# Mutations in a minibinder against a DUF192 domain-containing protein

The starting design was a 64-residue minibinder, rich in glutamate and lysine, that had no confidently predicted position on its target, a DUF192 domain-containing protein from an Anaerolineaceae bacterium. All structures and binding outcomes described here were computed, and none was measured.

Target sequence: MKTIQLRKSSPPRTLLNLKVCDTFFNRFRGLMLTKELAPDGGIMLVGDAESKVNASIHTMFMRYDITVLWLDKDRVLVDKVLAKKWKLYYAPQAPAQYILEMHPDRFDDFAIGDKFEIL

Starting binder sequence: QQLDEESAKLLEFLAERMEPKFKEIEKMNLTKEEVYDKMEETVDDLMGEFKEMMEAEKKKKKKQ

Structure prediction before any mutation:
Amino acid sequence: MKTIQLRKSSPPRTLLNLKVCDTFFNRFRGLMLTKELAPDGGIMLVGDAESKVNASIHTMFMRYDITVLWLDKDRVLVDKVLAKKWKLYYAPQAPAQYILEMHPDRFDDFAIGDKFEIL
Amino acid sequence: QQLDEESAKLLEFLAERMEPKFKEIEKMNLTKEEVYDKMEETVDDLMGEFKEMMEAEKKKKKKQ
């Protein structure tokens, strides 16, 4: 599974080290049953296109809560949630193509409209 | 973790099969870490089973 570095384009330029999930099974598995996240770690779920329905997530079998960021096709943050573990459904308010899942302490580090770049 | 129509079927598949496993694991008096290790093994096994079932269905649908 590939790991990439993603950075917020504007200061503070927070850097994330994310595993890319781009297959059906890897996107479903995500962080299920993992013990803990590094503060700058997590996953990026890659969709085929912008969608509200296909950008929905679950947190079943999670051991902890997570910060969820929904990015559009241009990797601009369009929605975020601090997702509680063991919930069936969270969906973005706008179509998204990329979903970032990361440490719950990261939630307040990002604002709607933030742009991300792949290094 | 992504939830679309296909993944919802996988979630239902897991939910139906994980309940008896949870009850079985509770009886073992395992440490917290051992419980999660058992759950992870079980989920991975079931996801493999589901993948095989999906591959078999795709093969029949393609039929050409």

Each variant was made from the running best and compared with it. All mutations were in the binder.

## L3E

With L3E, predicted binding to the target went down. The mutation replaced a hydrophobic side chain in the binder's N-terminal loop with a charged one. Neither design settled into a reliable pose, so contacts could not explain the difference. The starting design remained the running best.

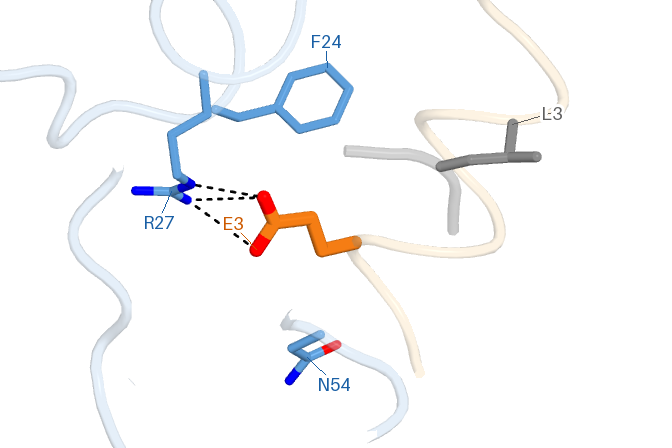
L3E near target Phe24, Arg27 and Asn54, with the old binder laid onto the new pose; in close-ups the old side chain is gray, the new one orange and target residues blue. These views use one predicted model apiece and draw its polar contacts as dashes; only those that persist from model to model count as bonds in the text.

## Q1G

The Q1G variant was predicted to be a far better binder than the running best, and replaced it. The binder now had a defined pose, in which the backbone of Gly1 hydrogen-bonded to the backbone of target His58 and to target Glu101. Removing the glutamine side chain probably let the N-terminus come close enough to form these bonds.

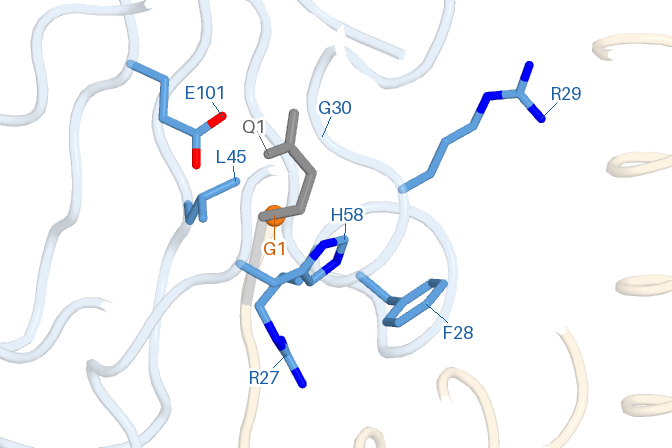
Q1G with target Arg27, Phe28, His58 and Glu101.

## L3D/S7G/L10Q

For L3D/S7G/L10Q, computed binding was much weaker, and the variant was dropped. Binder Leu3 had formed a backbone hydrogen bond with target Ser56 and lain against Ile57 and His58. In the first helix, Ser7 had touched target Phe24 and Phe28, and Leu10 had met both of these and Phe25. No reliable pose remained. Making two hydrophobic positions polar was a plausible cause, but the mutations were not separated here.

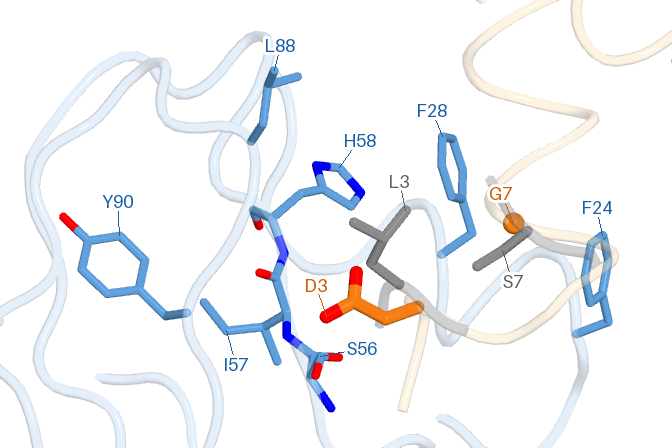
L3D and S7G laid onto the earlier pose, with target Phe24, Phe28, Ser56, Ile57 and His58.

## G1M

When G1M was introduced, predicted binding fell sharply. The binder lost its defined position, and with it the hydrogen bonds from Gly1 to target His58 and Glu101. Like the original glutamine, methionine may have been too long to fit where the terminus docked. Gly1 was retained.

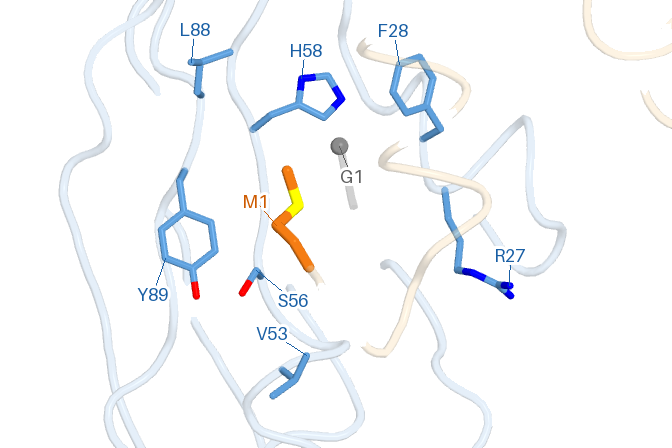
G1M laid onto the earlier pose, with target Arg27, Phe28, Ser56 and His58.

## L11Y

The L11Y variant was modelled as a far worse binder than the running best. Leu11, in the binder's first helix, had rested against target Phe28 and Met60, whereas the tyrosine variant could not be placed with confidence. A broad, rigid ring with a polar tip probably fitted poorly in this hydrophobic space. Leu11 stayed.

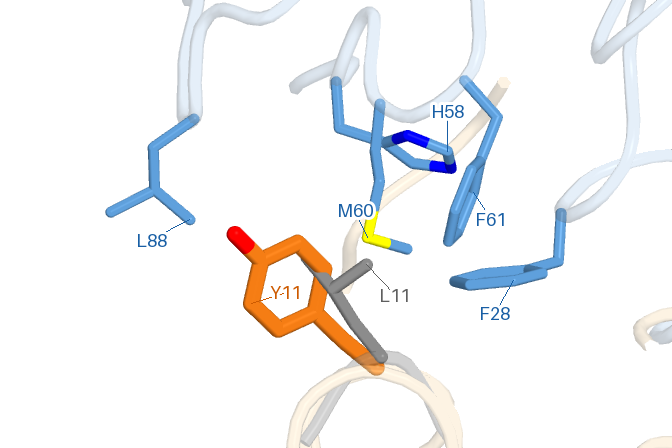
L11Y with target Phe28, His58, Met60, Phe61 and Leu88.

## L10A

The computation for L10A gave much weaker binding. Binder Leu10 had bridged target Phe24, Phe25 and Phe28, and shortening it to alanine left no reliable pose. A methyl group was probably too small to cover these rings, suggesting that their burial was central to the interface. The mutation was discarded.

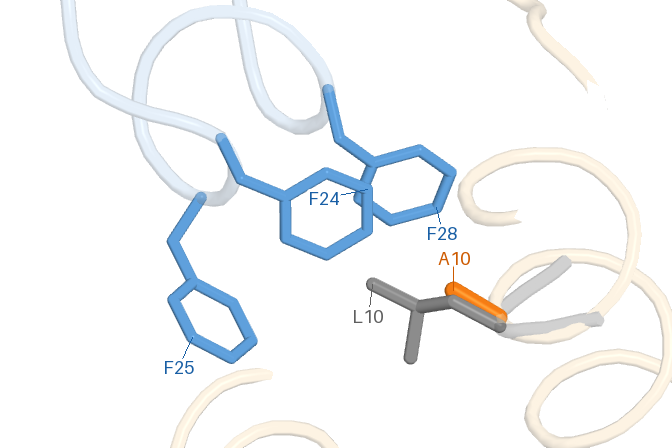
L10A with target Phe24, Phe25 and Phe28.

## L11M

With L11M, predicted binding stayed about the same. Methionine kept the leucine's contacts with target Phe28 and Met60 and also reached His58 and Leu88. Elsewhere, binder Leu3 gained a contact with target Leu88, while binder Glu33 lost packing against target Lys35. A flexible hydrophobic chain apparently fitted where tyrosine had not, but its extra reach brought no net gain, and Leu11 was kept.

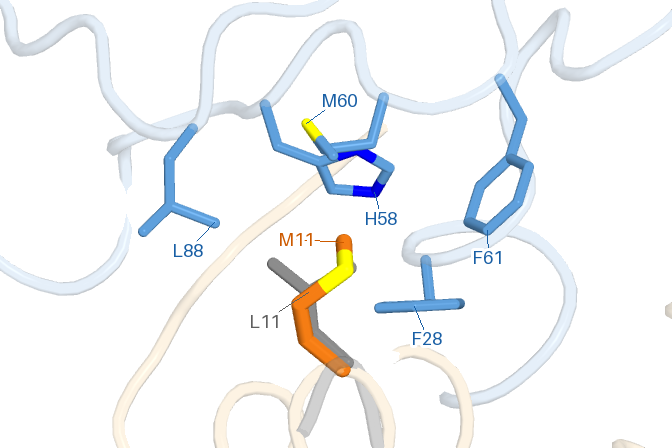
L11M with target Phe28, His58, Met60 and Leu88.

## S7G

The S7G variant was predicted to bind better than the running best and was carried forward. Binder Ser7 had sat against target Phe24 and Phe28, which glycine only grazed, so added contact did not explain the gain. Removing a hydroxyl from an aromatic surface may have outweighed glycine's usual cost to a helix. The result also pointed to L3D, L10Q or both as the source of the earlier triple variant's loss.

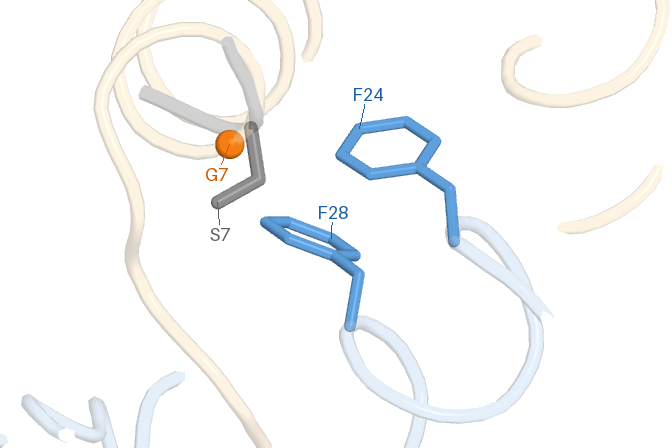
S7G with target Phe24 and Phe28.

## K62E

Computed binding for K62E was essentially unaltered. Position 62 lay near the end of the binder's second helix, where neither lysine nor glutamate made a persistent contact with the target. The charge reversal was probably too remote to matter, and it was not adopted.

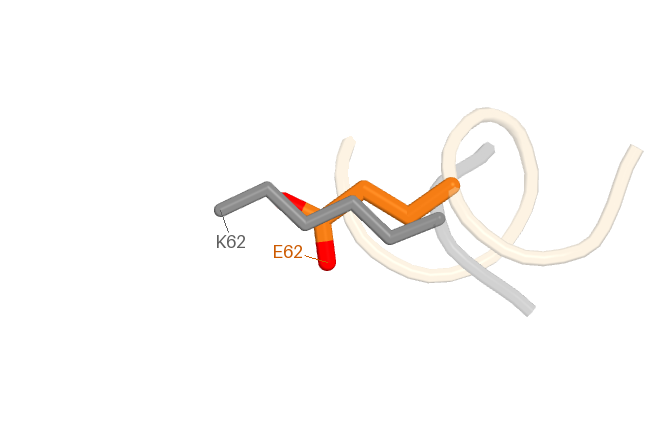
K62E, with no target residue close enough to be drawn.

## G1N/L10M/K51I

With G1N/L10M/K51I, predicted binding went down, and the running best was unchanged. Binder Asn1 kept the backbone bond to target His58 and added hydrogen bonds to the backbones of Arg27, Phe28 and Leu31, but merely rested against Glu101, to which Gly1 had hydrogen-bonded. Met10 touched target Phe24 and Phe28 but missed Phe25. Ile51, in the second helix, kept the lysine's contact with Phe25 and added Phe24.

Binder Phe50 and Met54 also left target Phe25, while Leu3 gained target Ser56 and Tyr89, and Glu40 gained packing against target Arg29. Poorer coverage of Phe25 may have outweighed the new contacts, although no single mutation could be held responsible.

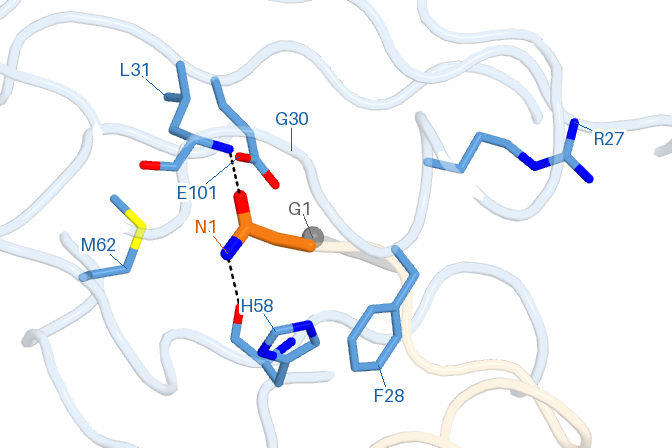
G1N with target Arg27, Phe28, Leu31, His58 and Glu101.

## E6M

The E6M variant was predicted to be about as good a binder as the running best. At the start of the first helix, glutamate and methionine both lay against target Phe24, and binder Met47 lost its contact with target Phe25. Glutamate's methylene groups may already have provided the packing available here. Glu6 was retained.

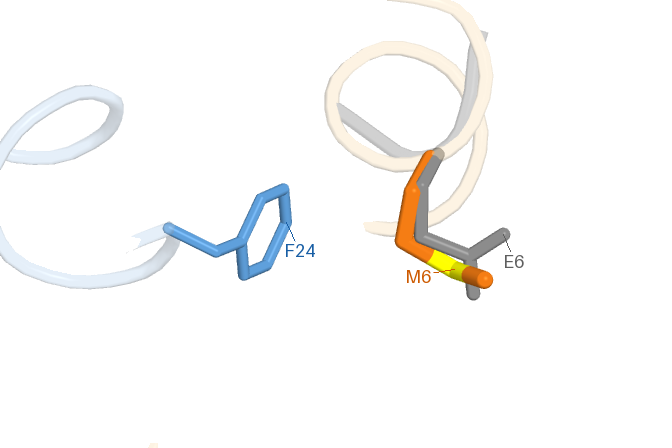
E6M with target Phe24.

## G1N/Q2D/K51R

For G1N/Q2D/K51R, the model gave much weaker binding, and the variant was set aside. Binder Gln2 had held target Arg27 through hydrogen bonds and packing, and had bonded to the backbone of target Asn54. The pose became uncertain, leaving no dependable contacts for position 2, for position 1 with target His58 and Glu101, or for position 51 with target Phe25. Since Asn1 had allowed a pose before, the shorter, charged Asp2 was a reasonable suspect, though it was not tested alone.

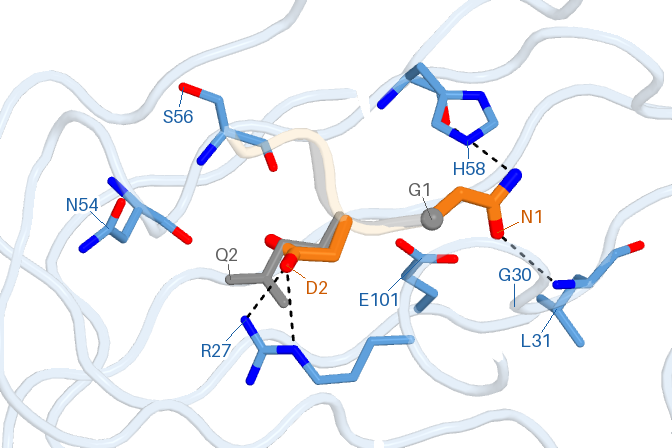
G1N and Q2D with target Arg27, Asn54, His58 and Glu101.

## G1D

When G1D was introduced, predicted binding dropped steeply. Gly1's bonds to target His58 and Glu101 gave way to a binder with no settled position. Aspartate is similar in size to asparagine, which had been accommodated once, so repulsion from Glu101 may have added to the cost of fitting a side chain here. Gly1 was kept.

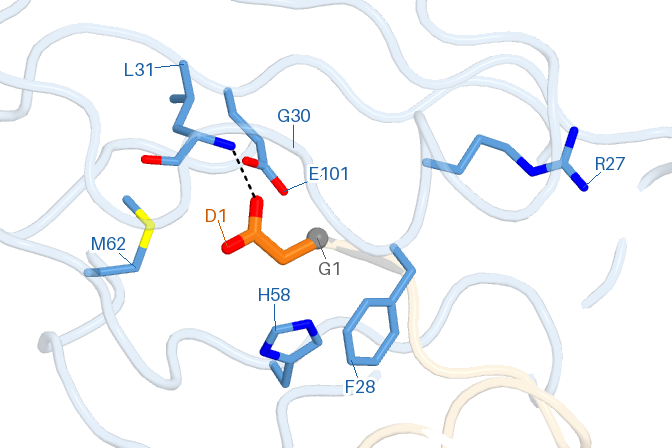
G1D with target Arg27, Phe28, His58 and Glu101.

## K51R

The K51R variant was modelled as binding about as well as the running best and was not adopted. Arginine lay against target Phe25 as lysine had, while binder Met47 lost contact with that ring. The two long, basic side chains seemed interchangeable, making K51R an unlikely cause of the loss in G1N/Q2D/K51R.

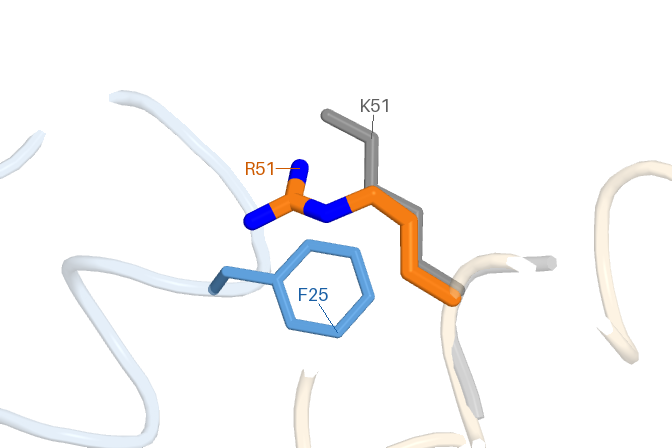
K51R with target Phe25.

## M39A

Computed binding for M39A was weaker. Met39, in the binder's second helix, had reached target Leu33 and Trp86, whereas alanine only brushed Leu33. The truncation probably left a gap in this hydrophobic patch, although the binder still had a defined pose. Met39 stayed.

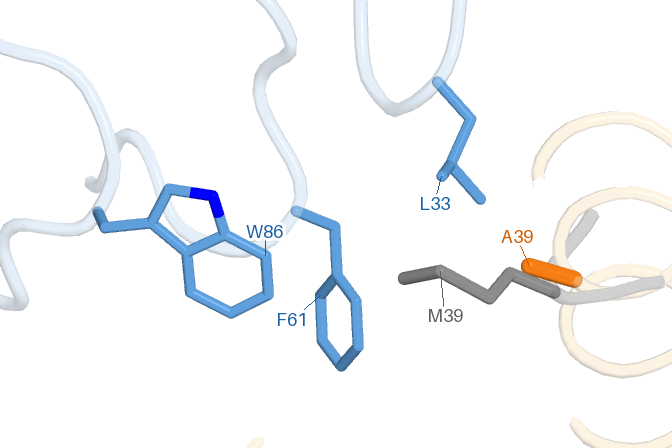
M39A with target Leu33, Phe61 and Trp86.

## L10V

With L10V, predicted binding fell sharply, and Leu10 was retained. Valine still touched target Phe24 and Phe28 but did not reach Phe25. Binder Met47 also lost Phe25, but this had happened in neutral variants too. Valine's shorter reach and lower helix propensity were likelier causes, suggesting that hydrophobicity alone was insufficient here.

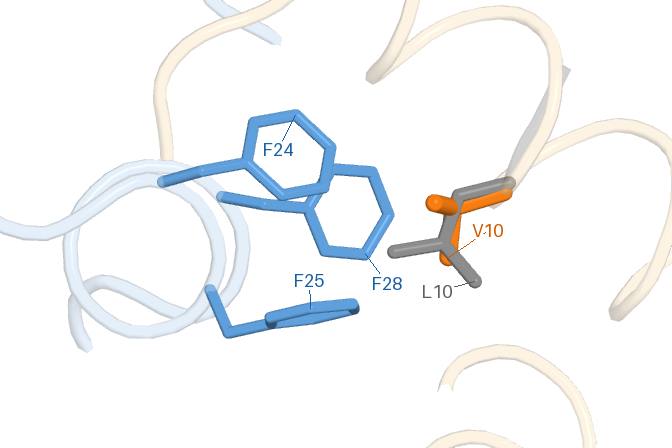
L10V with target Phe24, Phe25 and Phe28.

## E6D/L14R/E40D

The E6D/L14R/E40D variant was predicted to be a far worse binder than the running best and was discarded. Binder Glu6 had touched target Phe24, Leu14 had lain against target Phe28 and Phe61, and Glu40 had formed a salt bridge with target Arg29 while contacting Leu33. No reliable pose survived. Burying a charge at position 14 could have been costly, as could shortening the two glutamates, but their effects were not separated.

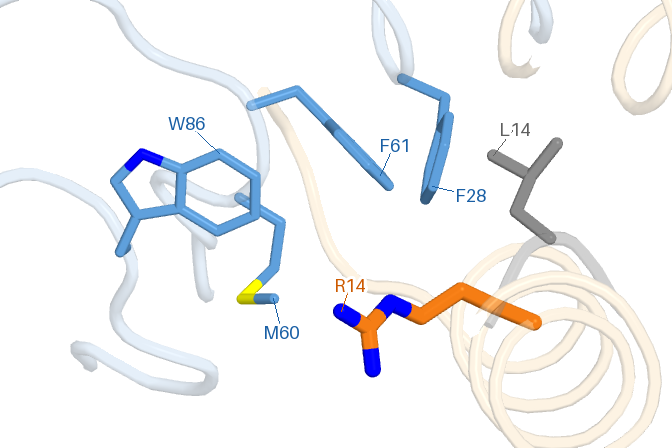
L14R with target Phe28, Met60, Phe61 and Trp86.

## A15L/E26K/K51R

For A15L/E26K/K51R, computed binding was tighter, and all three mutations were carried forward. In the binder's first helix, Leu15 reached target Phe61, whereas alanine had made no lasting contact. Position 26 had no stable target contact with either side chain, and Arg51 kept the contact with target Phe25. Packing was lost between binder Glu33 and target Lys35, and between binder Met47 and target Phe25. K51R alone had been neutral and the added burial of Phe61 was a plausible benefit, but A15L and E26K were not tested separately.

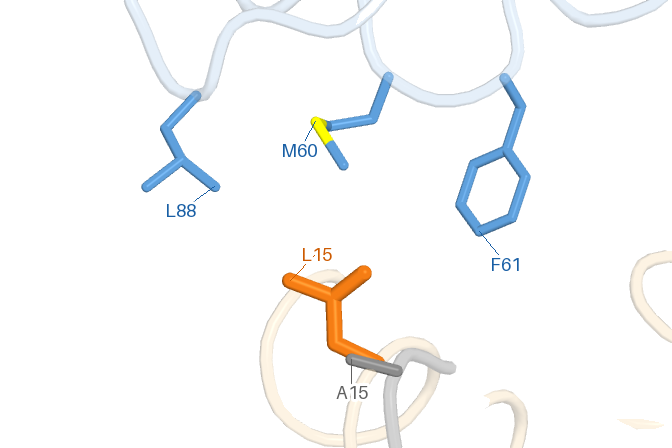
A15L with target Met60, Phe61 and Leu88.

## The final design and what the target favored

The best design overall carried Q1G/S7G/A15L/E26K/K51R. It had a confidently modelled interface and was predicted to bind far better than the starting design.

Final binder sequence: GQLDEEGAKLLEFLLERMEPKFKEIKKMNLTKEEVYDKMEETVDDLMGEFREMMEAEKKKKKKQ

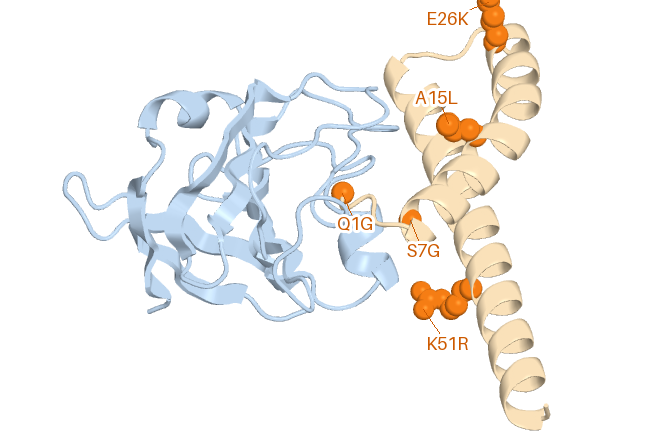
The final complex, with the target pale blue, the binder pale orange and side chains that differ from the start as orange spheres.

The predictions favored a closely docked N-terminus, with binder Gly1, Gln2 and Leu3 forming backbone hydrogen bonds to target His58, Arg27 and Ser56, respectively. Glycine was the preferred first residue, with its backbone also bonded to target Glu101.

They also favored hydrophobic coverage of the target's aromatic surface. Binder position 10 needed leucine to span target Phe24, Phe25 and Phe28, with glycine preferred to serine nearby at 7. Position 11 accepted leucine or methionine. Binder Leu14, Leu15, Met18 and Val43 surrounded target Phe61, Phe50, Arg51 and Met54 covered target Phe25, and Met39 reached target Leu33 and Trp86. Salt bridges joined binder Glu33 to target Lys35 and Arg63, and binder Glu40 and Asp44 to target Arg29, though none was tested in isolation.

The predictions argued against long or acidic side chains at binder position 1, tyrosine at 11 and shorter side chains at 10 or 39. Less directly, they argued against new charges at 2, 3 and 14.